Mutating a minibinder against a YCII-related domain-containing protein

The target is a YCII-related domain-containing protein from Bacillaceae.

Target sequence: MNKFVVFLKGKRNGKLDSSLLARHIEHLRQLNRAGQMVIAGPLKNNEQAMIILNCNGIDEAIRLVEKDPFIKEKYYITYDINELIVANEENNWLMDNSQTKGNLVH

Starting binder sequence: SPKTLEELLREFVAGMLEDEATLLAVKRNGKVHVVLWGKDVDPDDVFEQLRQMIREYAADDPEEEREALALLDELEARYKRARGL

Modelled complex:
Amino acid sequence: MNKFVVFLKGKRNGKLDSSLLARHIEHLRQLNRAGQMVIAGPLKNNEQAMIILNCNGIDEAIRLVEKDPFIKEKYYITYDINELIVANEENNWLMDNSQTKGNLVH
Amino acid sequence: SPKTLEELLREFVAGMLEDEATLLAVKRNGKVHVVLWGKDVDPDDVFEQLRQMIREYAADDPEEEREALALLDELEARYKRARGL
């Protein structure tokens, strides 16, 4: 299982009703029950939302985003996805990770 | 061979003119960008999202960015003329 950072963008003002919101919430509940969502929420700028997905690859991440009623109904009309390389104590905060080493200067 | 950003932009706007639900998806440096069209969407919102995507996608290639933005300006003008806007 890998982590994918999703930003939902291009929000359409005036296109959110209570039915659409309820369907979106049920989508989030389903992701959560399946262990497919780490965290999600709107950003304070009121223009974007962020979701961190837990799934097997970029193709699955795209499928999960496309199932979101906010995407199906185009409440958000654009999104991007990038894979997160998790840093934690177990991997020494990526000190020996090849991407980190490639970015080091001497 | 894979389609260029210019070919994808032309196809996306052609889909807009046909009132077809369409999407544009591009990948660079591991990041996937998607822009969506459906006929109840304000075309001005879509053209602004396409501009934002181009600036992110081509951030490291100023010539590619300029060419894609210039093409998009032309496609938007064609779209608006065809729609009487």
């Amino acid at each position: 299982m890998n982590k994918f950072v999703v930003f939902l963008k291009g929000k359409r003002n005036g296109k959110l009703d209570s039915s659409l919101l309820a369907r979106h919430i049920e989508h989030l509940r389903q992701l959560n029950r399946a262990g497919q969502m780490v965290i999600a929420g709107p950003l304070k700028n009121n223009e974007q939302a962020m979701i961190i997905l837990n799934c097997n690859g970029i193709d699955e991440a795209i499928r999960l985003v496309e199932k979101d009623p906010f995407i199906k109904e185009k409440y958000y009309i654009t999104y991007d996805i990038n894979e997160l390389i998790v840093a934690n104590e177990e991997n020494n905060w990526l000190m020996d990770n090849s991407q980190t080493k490639g970015n080091l200067v001497h | 061979s894979p389609k260029t950003l210019e070919e994808l932009l032309r196809e996306f706007v052609a889909g807009m003119l046909e009132d077809e639900a369409t999407l544009l998806a591009v990948k660079r440096n591991g990041k996937v960008h998607v822009v969506l069209w459906g006929k109840d969407v304000d075309p001005d919102d879509v053209f602004e999202q396409l501009r934002q995507m181009i600036r992110e996608y081509a951030a490291d290639d100023p010539e590619e960015e300029r060419e894609a933005l210039a093409l998009l300006d032309e496609l938007e003008a064609r779209y608006k003329r065809a729609r009487g806007l």

All structures and binding outcomes here are computational predictions, and none has been measured.

Mutant 1. D40L is a far poorer predicted binder than the starting design, which remains the running best. In a binder loop, D40 holds target R12 through a salt bridge and a backbone hydrogen bond. With leucine there, the binder cannot be placed reliably on the target. Leucine has no charge to pair with arginine, so the missing salt bridge is a likely cause.

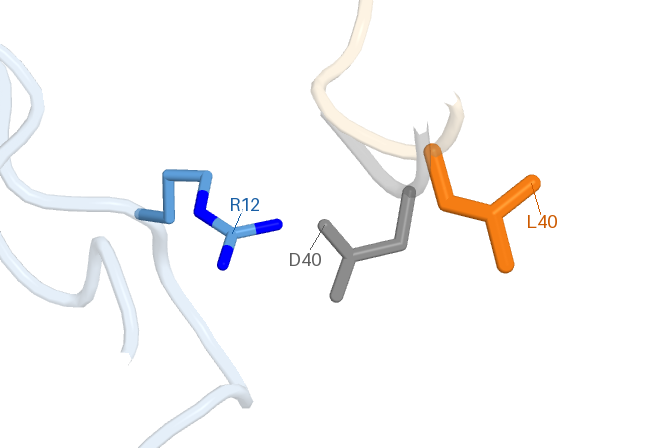
D40L beside target R12, overlaid on the earlier pose, with the old side chain gray, the new one orange and target residues blue. Throughout, dashed lines are the polar contacts of just the one model drawn; the text follows the consensus of the predictions, so the two can differ.

Mutant 2. G30A+L36P scores far below the running best and is dropped. Binder position 30 only grazes the target with either residue. Binder L36, in strand 2, packs against target I77 and pairs with its backbone, whereas proline loses both interactions and rests on target K74. Binder L23 gains contact with target E66, but binder D40 and V41 let go of target R12. Proline lacks the amide hydrogen used in strand pairing, making it the likelier culprit, though it is not tested alone.

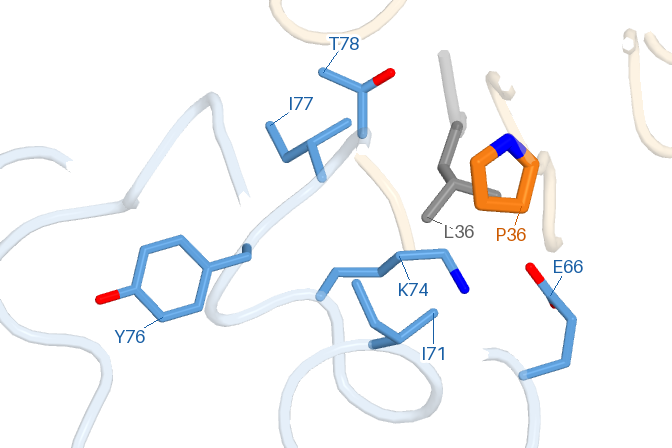
L36P with target E66, K74, I77 and T78.

Mutant 3. V41I+Q49T scores level with the running best and is not kept. Binder I41 touches target R12, K74 and I77, just as valine does. In helix 2, the shorter T49 keeps target T78 but no longer reaches G10 or I77, while binder L36 picks up target K74. This exchange of packing appears tolerated.

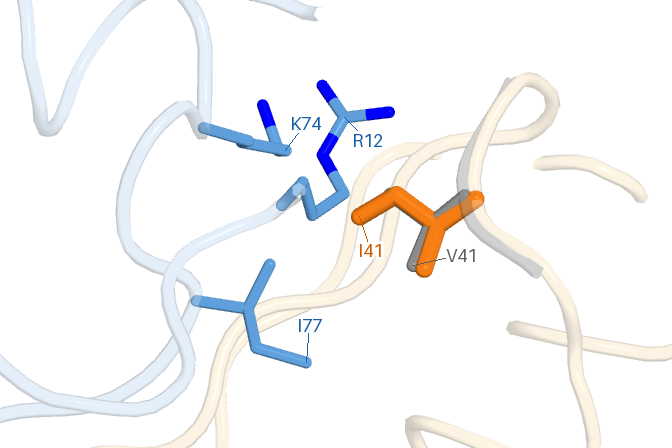
V41I with target R12, K74 and I77.

Mutant 4. D40L+E56I underperforms badly in silico and is discarded. The mutations remove the binder carboxylates that pair with target R12 and K9, respectively, and no dependable binding geometry emerges. D40L alone already causes a large loss, so little can be inferred about E56I.

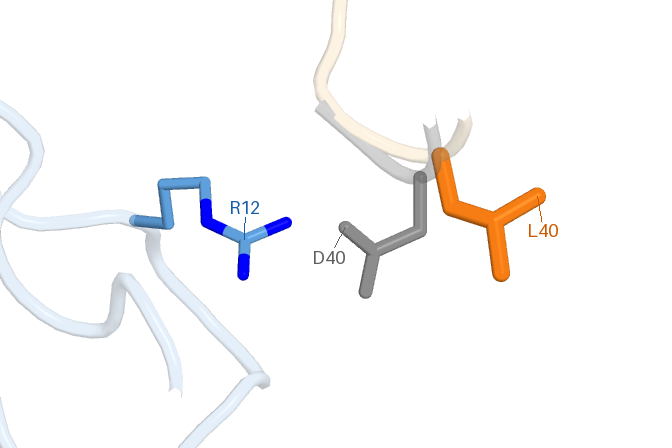
D40L superimposed on the earlier pose, beside target R12.

Mutant 5. G38A is computed to be strongly unfavorable, so glycine stays. Binder G38, in strand 2, only brushes target K74, yet the alanine mutant has no reliable docked position. So faint a contact does not explain the loss. The site may need glycine's small size or its freedom in backbone angles.

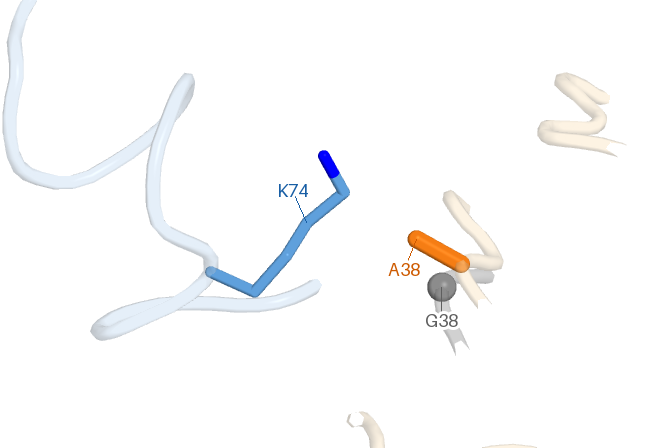
G38A near target K74.

Mutant 6. H33Y+D45L is a better predicted binder and becomes the running best. Binder position 33 remains in marginal contact with target Y79 and D80. In helix 2, D45 hardly reaches target R12 and I77, whereas L45 settles against G10 and I77. Binder Q49 gains a hydrogen bond to target T78 as binder V34 loses its own, and binder V41 leaves target K74. Leucine plausibly suits the nonpolar patch better than aspartate, although the two mutations are not separated.

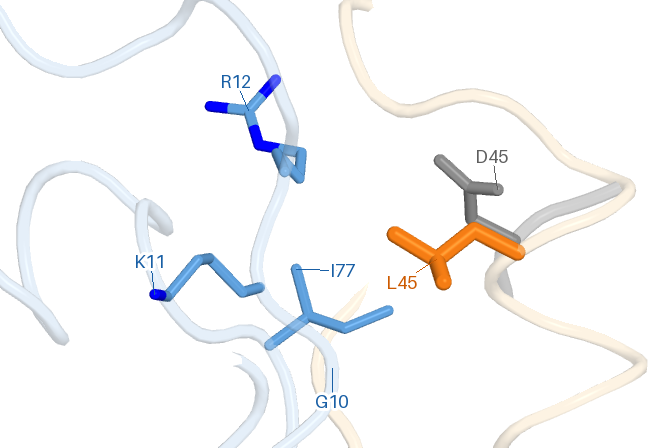
D45L with target G10, K11, R12 and I77.

Mutant 7. V34F scores far below the new running best and is set aside. Binder V34 pairs backbone to backbone with target Y79 and packs against it. Phenylalanine leaves no trustworthy model of the complex. Valine favors strands and is compact, so a ring may be too bulky where the two strands meet.

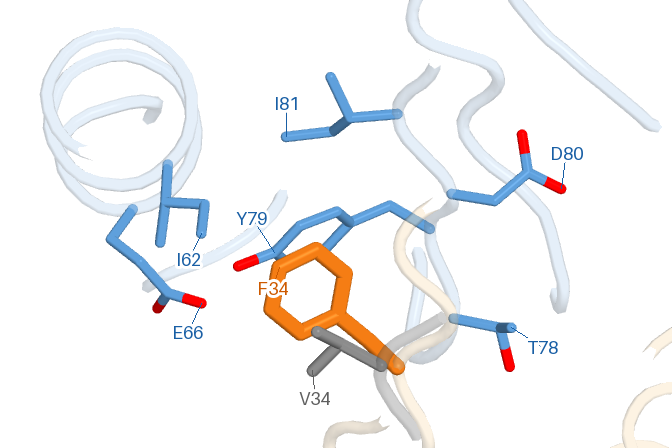
V34F laid onto the earlier pose, with target I62, E66, Y79 and I81.

Mutant 8. K31R+V46M makes no appreciable difference in silico and is not retained. In strand 2, R31 preserves lysine's salt bridge to target D80 and its packing on N82, but stops packing on D80 and lies near the positive target K9. In helix 2, M46 makes fuller contact with target I77 than valine does. These effects may be small or may cancel.

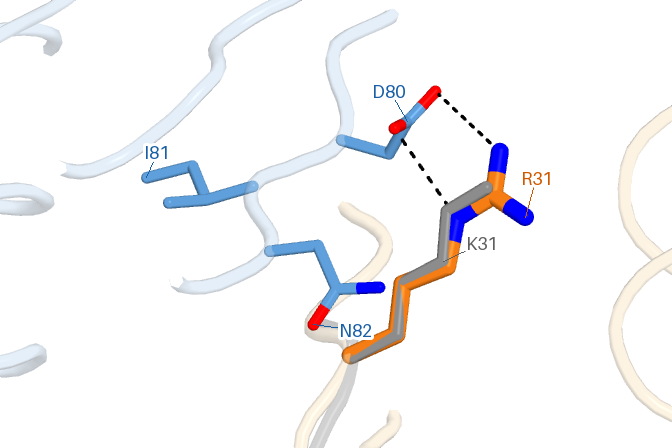
K31R with target D80, I81 and N82.

Mutant 9. K31R+V41I is computed to be neutral, leaving the running best unchanged. Binder R31 again pairs with target D80 while approaching K9. Binder I41 keeps target R12 and I77 and adds K74. Both mutations conserve side-chain character, which probably explains why they are tolerated.

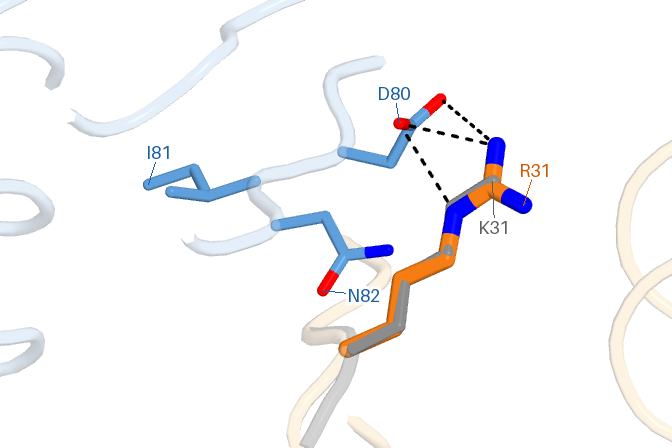
K31R alongside target D80, I81 and N82.

Mutant 10. A68L scores about the same as the running best and is not adopted. The position lies in binder helix 3, where neither alanine nor leucine makes a lasting contact with the target.

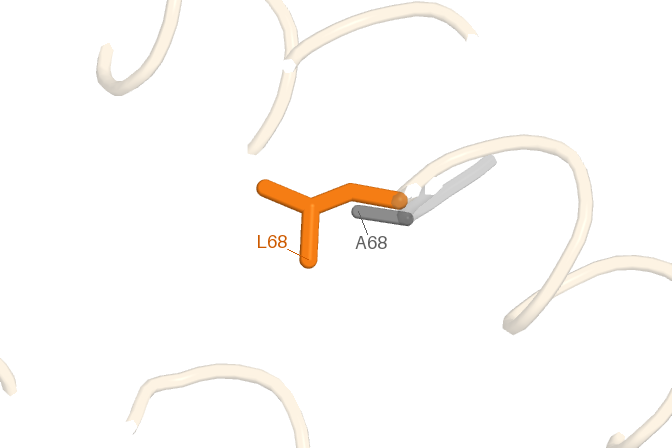
A68L, with no target residue close enough to draw.

Mutant 11. K31L+L45K is a poorer predicted binder and is dropped. Binder L31 still touches target D80 but forfeits the salt bridge and the contact with N82. Binder K45 keeps packing on target G10 and I77 and adds hydrogen bonds to N13 and the K11 backbone. Binder Y33 gains target T78 and D80, and binder V41 trades target R12 for K74, while binder D40 loses its backbone hydrogen bond to R12. The lost charge pair or the looser hold on R12 could outweigh the additions.

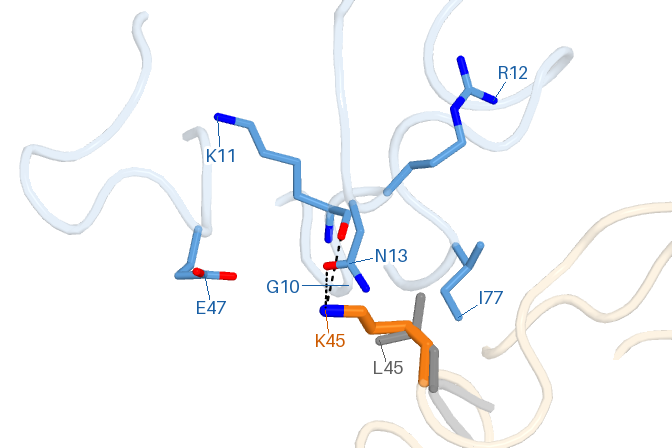
L45K with target G10, K11, R12, N13 and I77.

Mutant 12. V34Q+Q49H is computed to be highly unfavorable and goes no further. In the running best, V34 lies against target Y79, while Q49 touches target G10, I77 and T78 and hydrogen-bonds to T78. The mutant cannot be docked with confidence. Together with V34F, this suggests that position 34 prefers a compact, branched side chain, but histidine may also contribute.

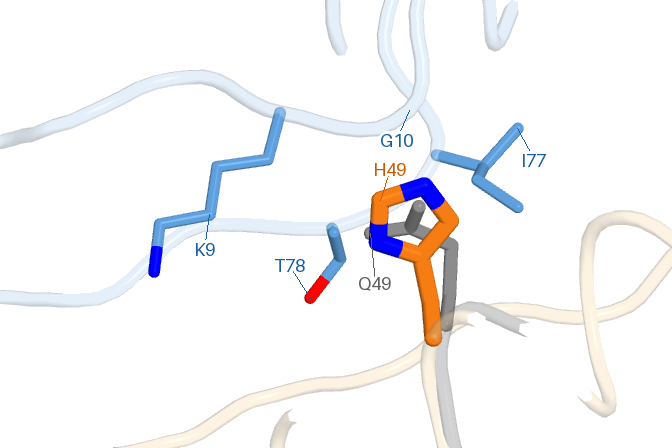
Q49H with target K9, G10, I77 and T78.

Mutant 13. V35F+L36R outperforms the running best in silico and replaces it. In strand 2, F35 packs against target T78, which valine scarcely reaches. Binder R36 gives up packing on target I77 but keeps the backbone pairing, and forms a salt bridge with target E66 despite the nearby positive K74. Binder Y33 gains target D80, and binder V34 recovers its hydrogen bond to target T78. Meanwhile, binder Q49 loses its I77 contact and T78 hydrogen bond, and binder E56 its salt bridge to target K9. The aromatic packing, the new charge pair or both may account for the gain.

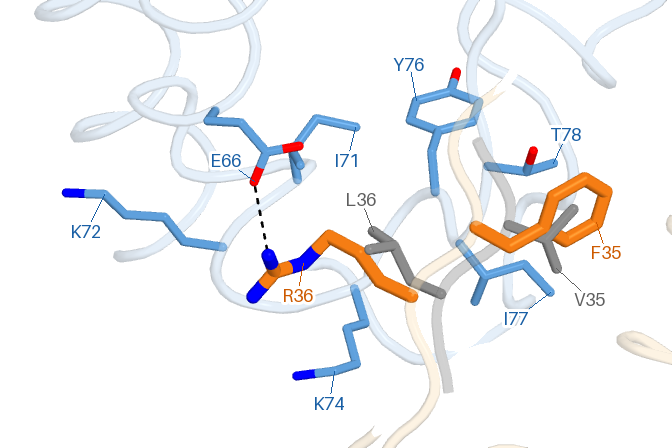
V35F+L36R with target E66, I71, K74, I77 and T78.

Mutant 14. V32I+E56F scores far below the running best and is rejected. Binder I32 retains valine's packing on target I58 and backbone pairing with I81, and adds packing on I81. Binder E56 sits near the like-charged target D80, whereas F56 has no persistent partner. These contacts do not explain the drop. Crowding at 32 or an exposed ring at 56 is possible.

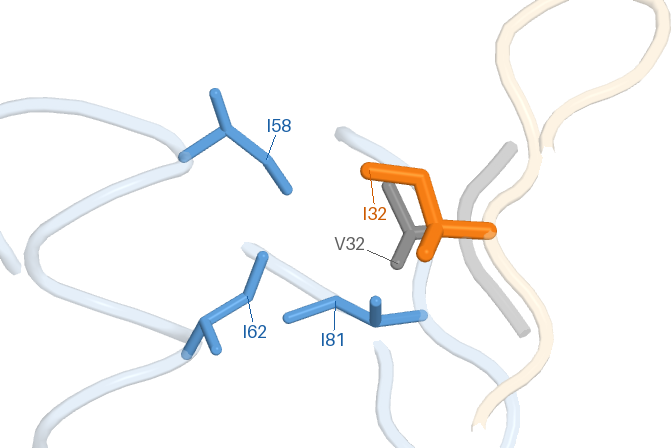
V32I with target I58, I62 and I81.

Mutant 15. L24H+K31E underperforms in silico and is not kept. In binder strand 1, H24 loses leucine's faint contact with target I62. Binder E31 packs on target N82 and hydrogen-bonds to it, but leaves D80, while binder E56 regains its salt bridge to target K9. As in mutant 11, removing the positive charge near D80 may be costly, though a second mutation confounds both cases.

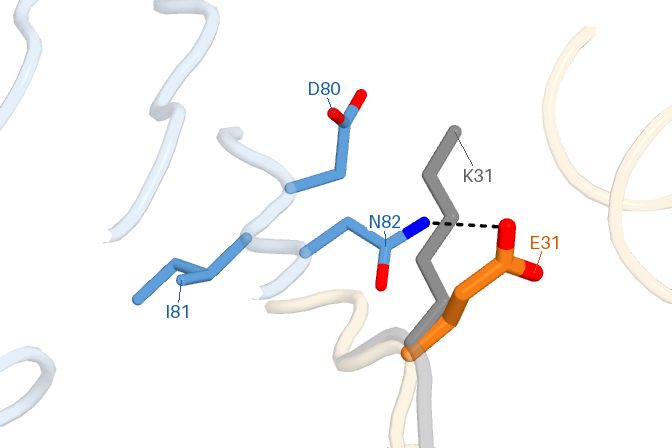
K31E with target D80, I81 and N82.

Mutant 16. A68L, now in the design containing F35 and R36, is computed to be favorable and becomes the running best. Position 68 still makes no stable target contact, but binder L45 gains packing on target R12. Leucine might act indirectly through the packing of the binder's helices. The contacts do not establish why the result differs from mutant 10.

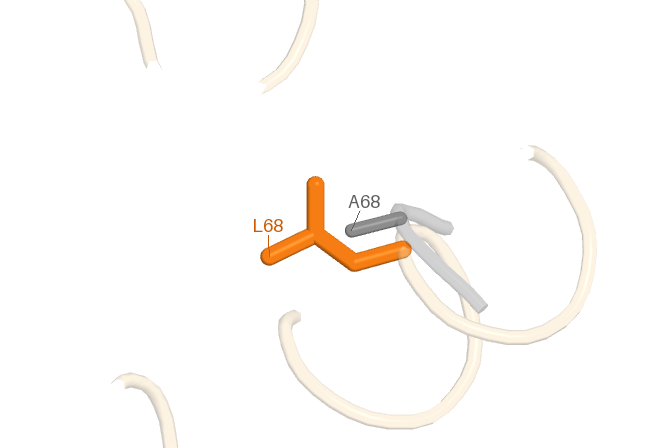
A68L, with no target residue within drawing range.

Mutant 17. F35W+W37Y is a much poorer predicted binder and is discarded. Binder W35 still rests on target T78, and position 37 only skims target K74 either way. Binder Y33 loses target D80, while binder V32 gains target I62 and binder Q49 gains target I77 and a hydrogen bond to the G10 backbone. These shifts offer no clear reason for so large a loss. The altered ring sizes may disturb the binder's own packing.

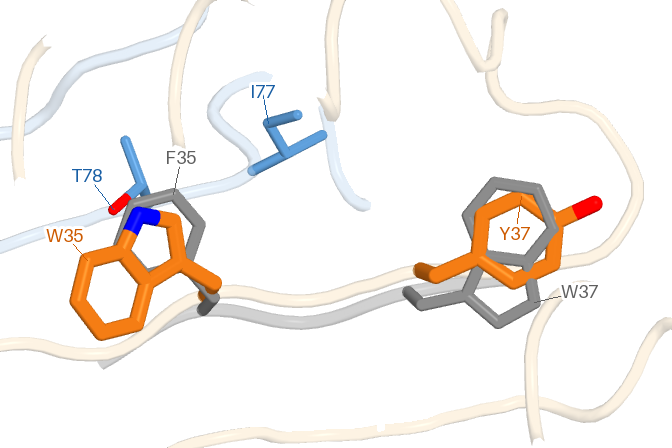
F35W+W37Y with target I77 and T78.

Mutant 18. V41I scores on a par with the running best, so valine stays. Both side chains contact target R12, K74 and I77, although binder L45 loses R12 in the mutant. In line with mutants 3 and 9, the extra carbon brings no evident benefit.

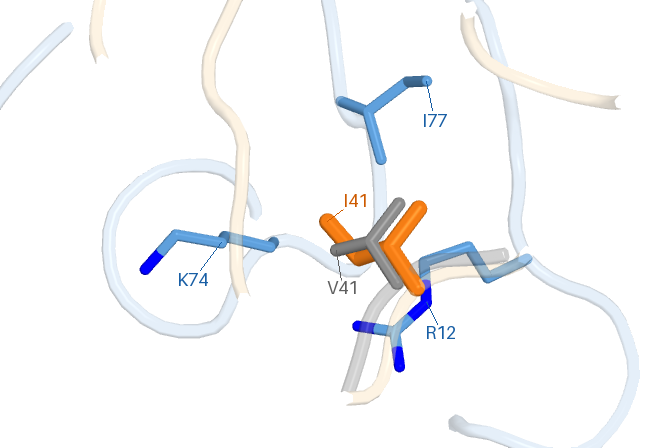
V41I beside target R12, K74 and I77.

The overall best is mutant 16, which carries H33Y+V35F+L36R+D45L+A68L. It is a far better predicted binder than the starting design, and its interface is modelled with confidence.

Final binder sequence: SPKTLEELLREFVAGMLEDEATLLAVKRNGKVYVFRWGKDVDPDLVFEQLRQMIREYAADDPEEERELLALLDELEARYKRARGL

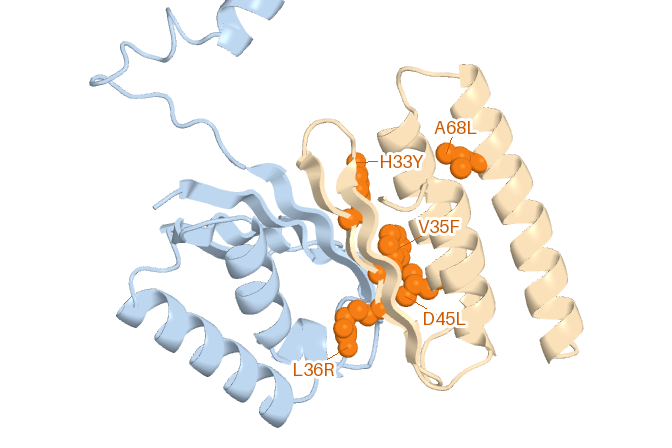
The final complex, with the target pale blue, the binder pale orange and side chains that differ from the start as orange spheres.

The predictions favor a binder strand whose positions 32, 34 and 36 pair with the backbone of target I81, Y79 and I77. Along it, they favor valine at 32 and 34, lysine or arginine at 31 facing target D80, and glycine at 38. Phenylalanine at 35 against target T78 and arginine at 36 toward target E66 are supported as a pair. Beyond the strand, they favor aspartate at 40 for target R12, valine or isoleucine at 41, and leucine at 45 over target G10 and I77, introduced together with binder Y33. Leucine at 68, away from the interface, helps only in the later background.

The clearest changes to avoid are leucine at 40, a bulky ring at 34 and even alanine at 38. Paired mutations also argue against proline at 36, losing the positive charge at 31, and the combinations V34Q+Q49H, V32I+E56F and F35W+W37Y. Added contacts alone do not ensure a better predicted binder.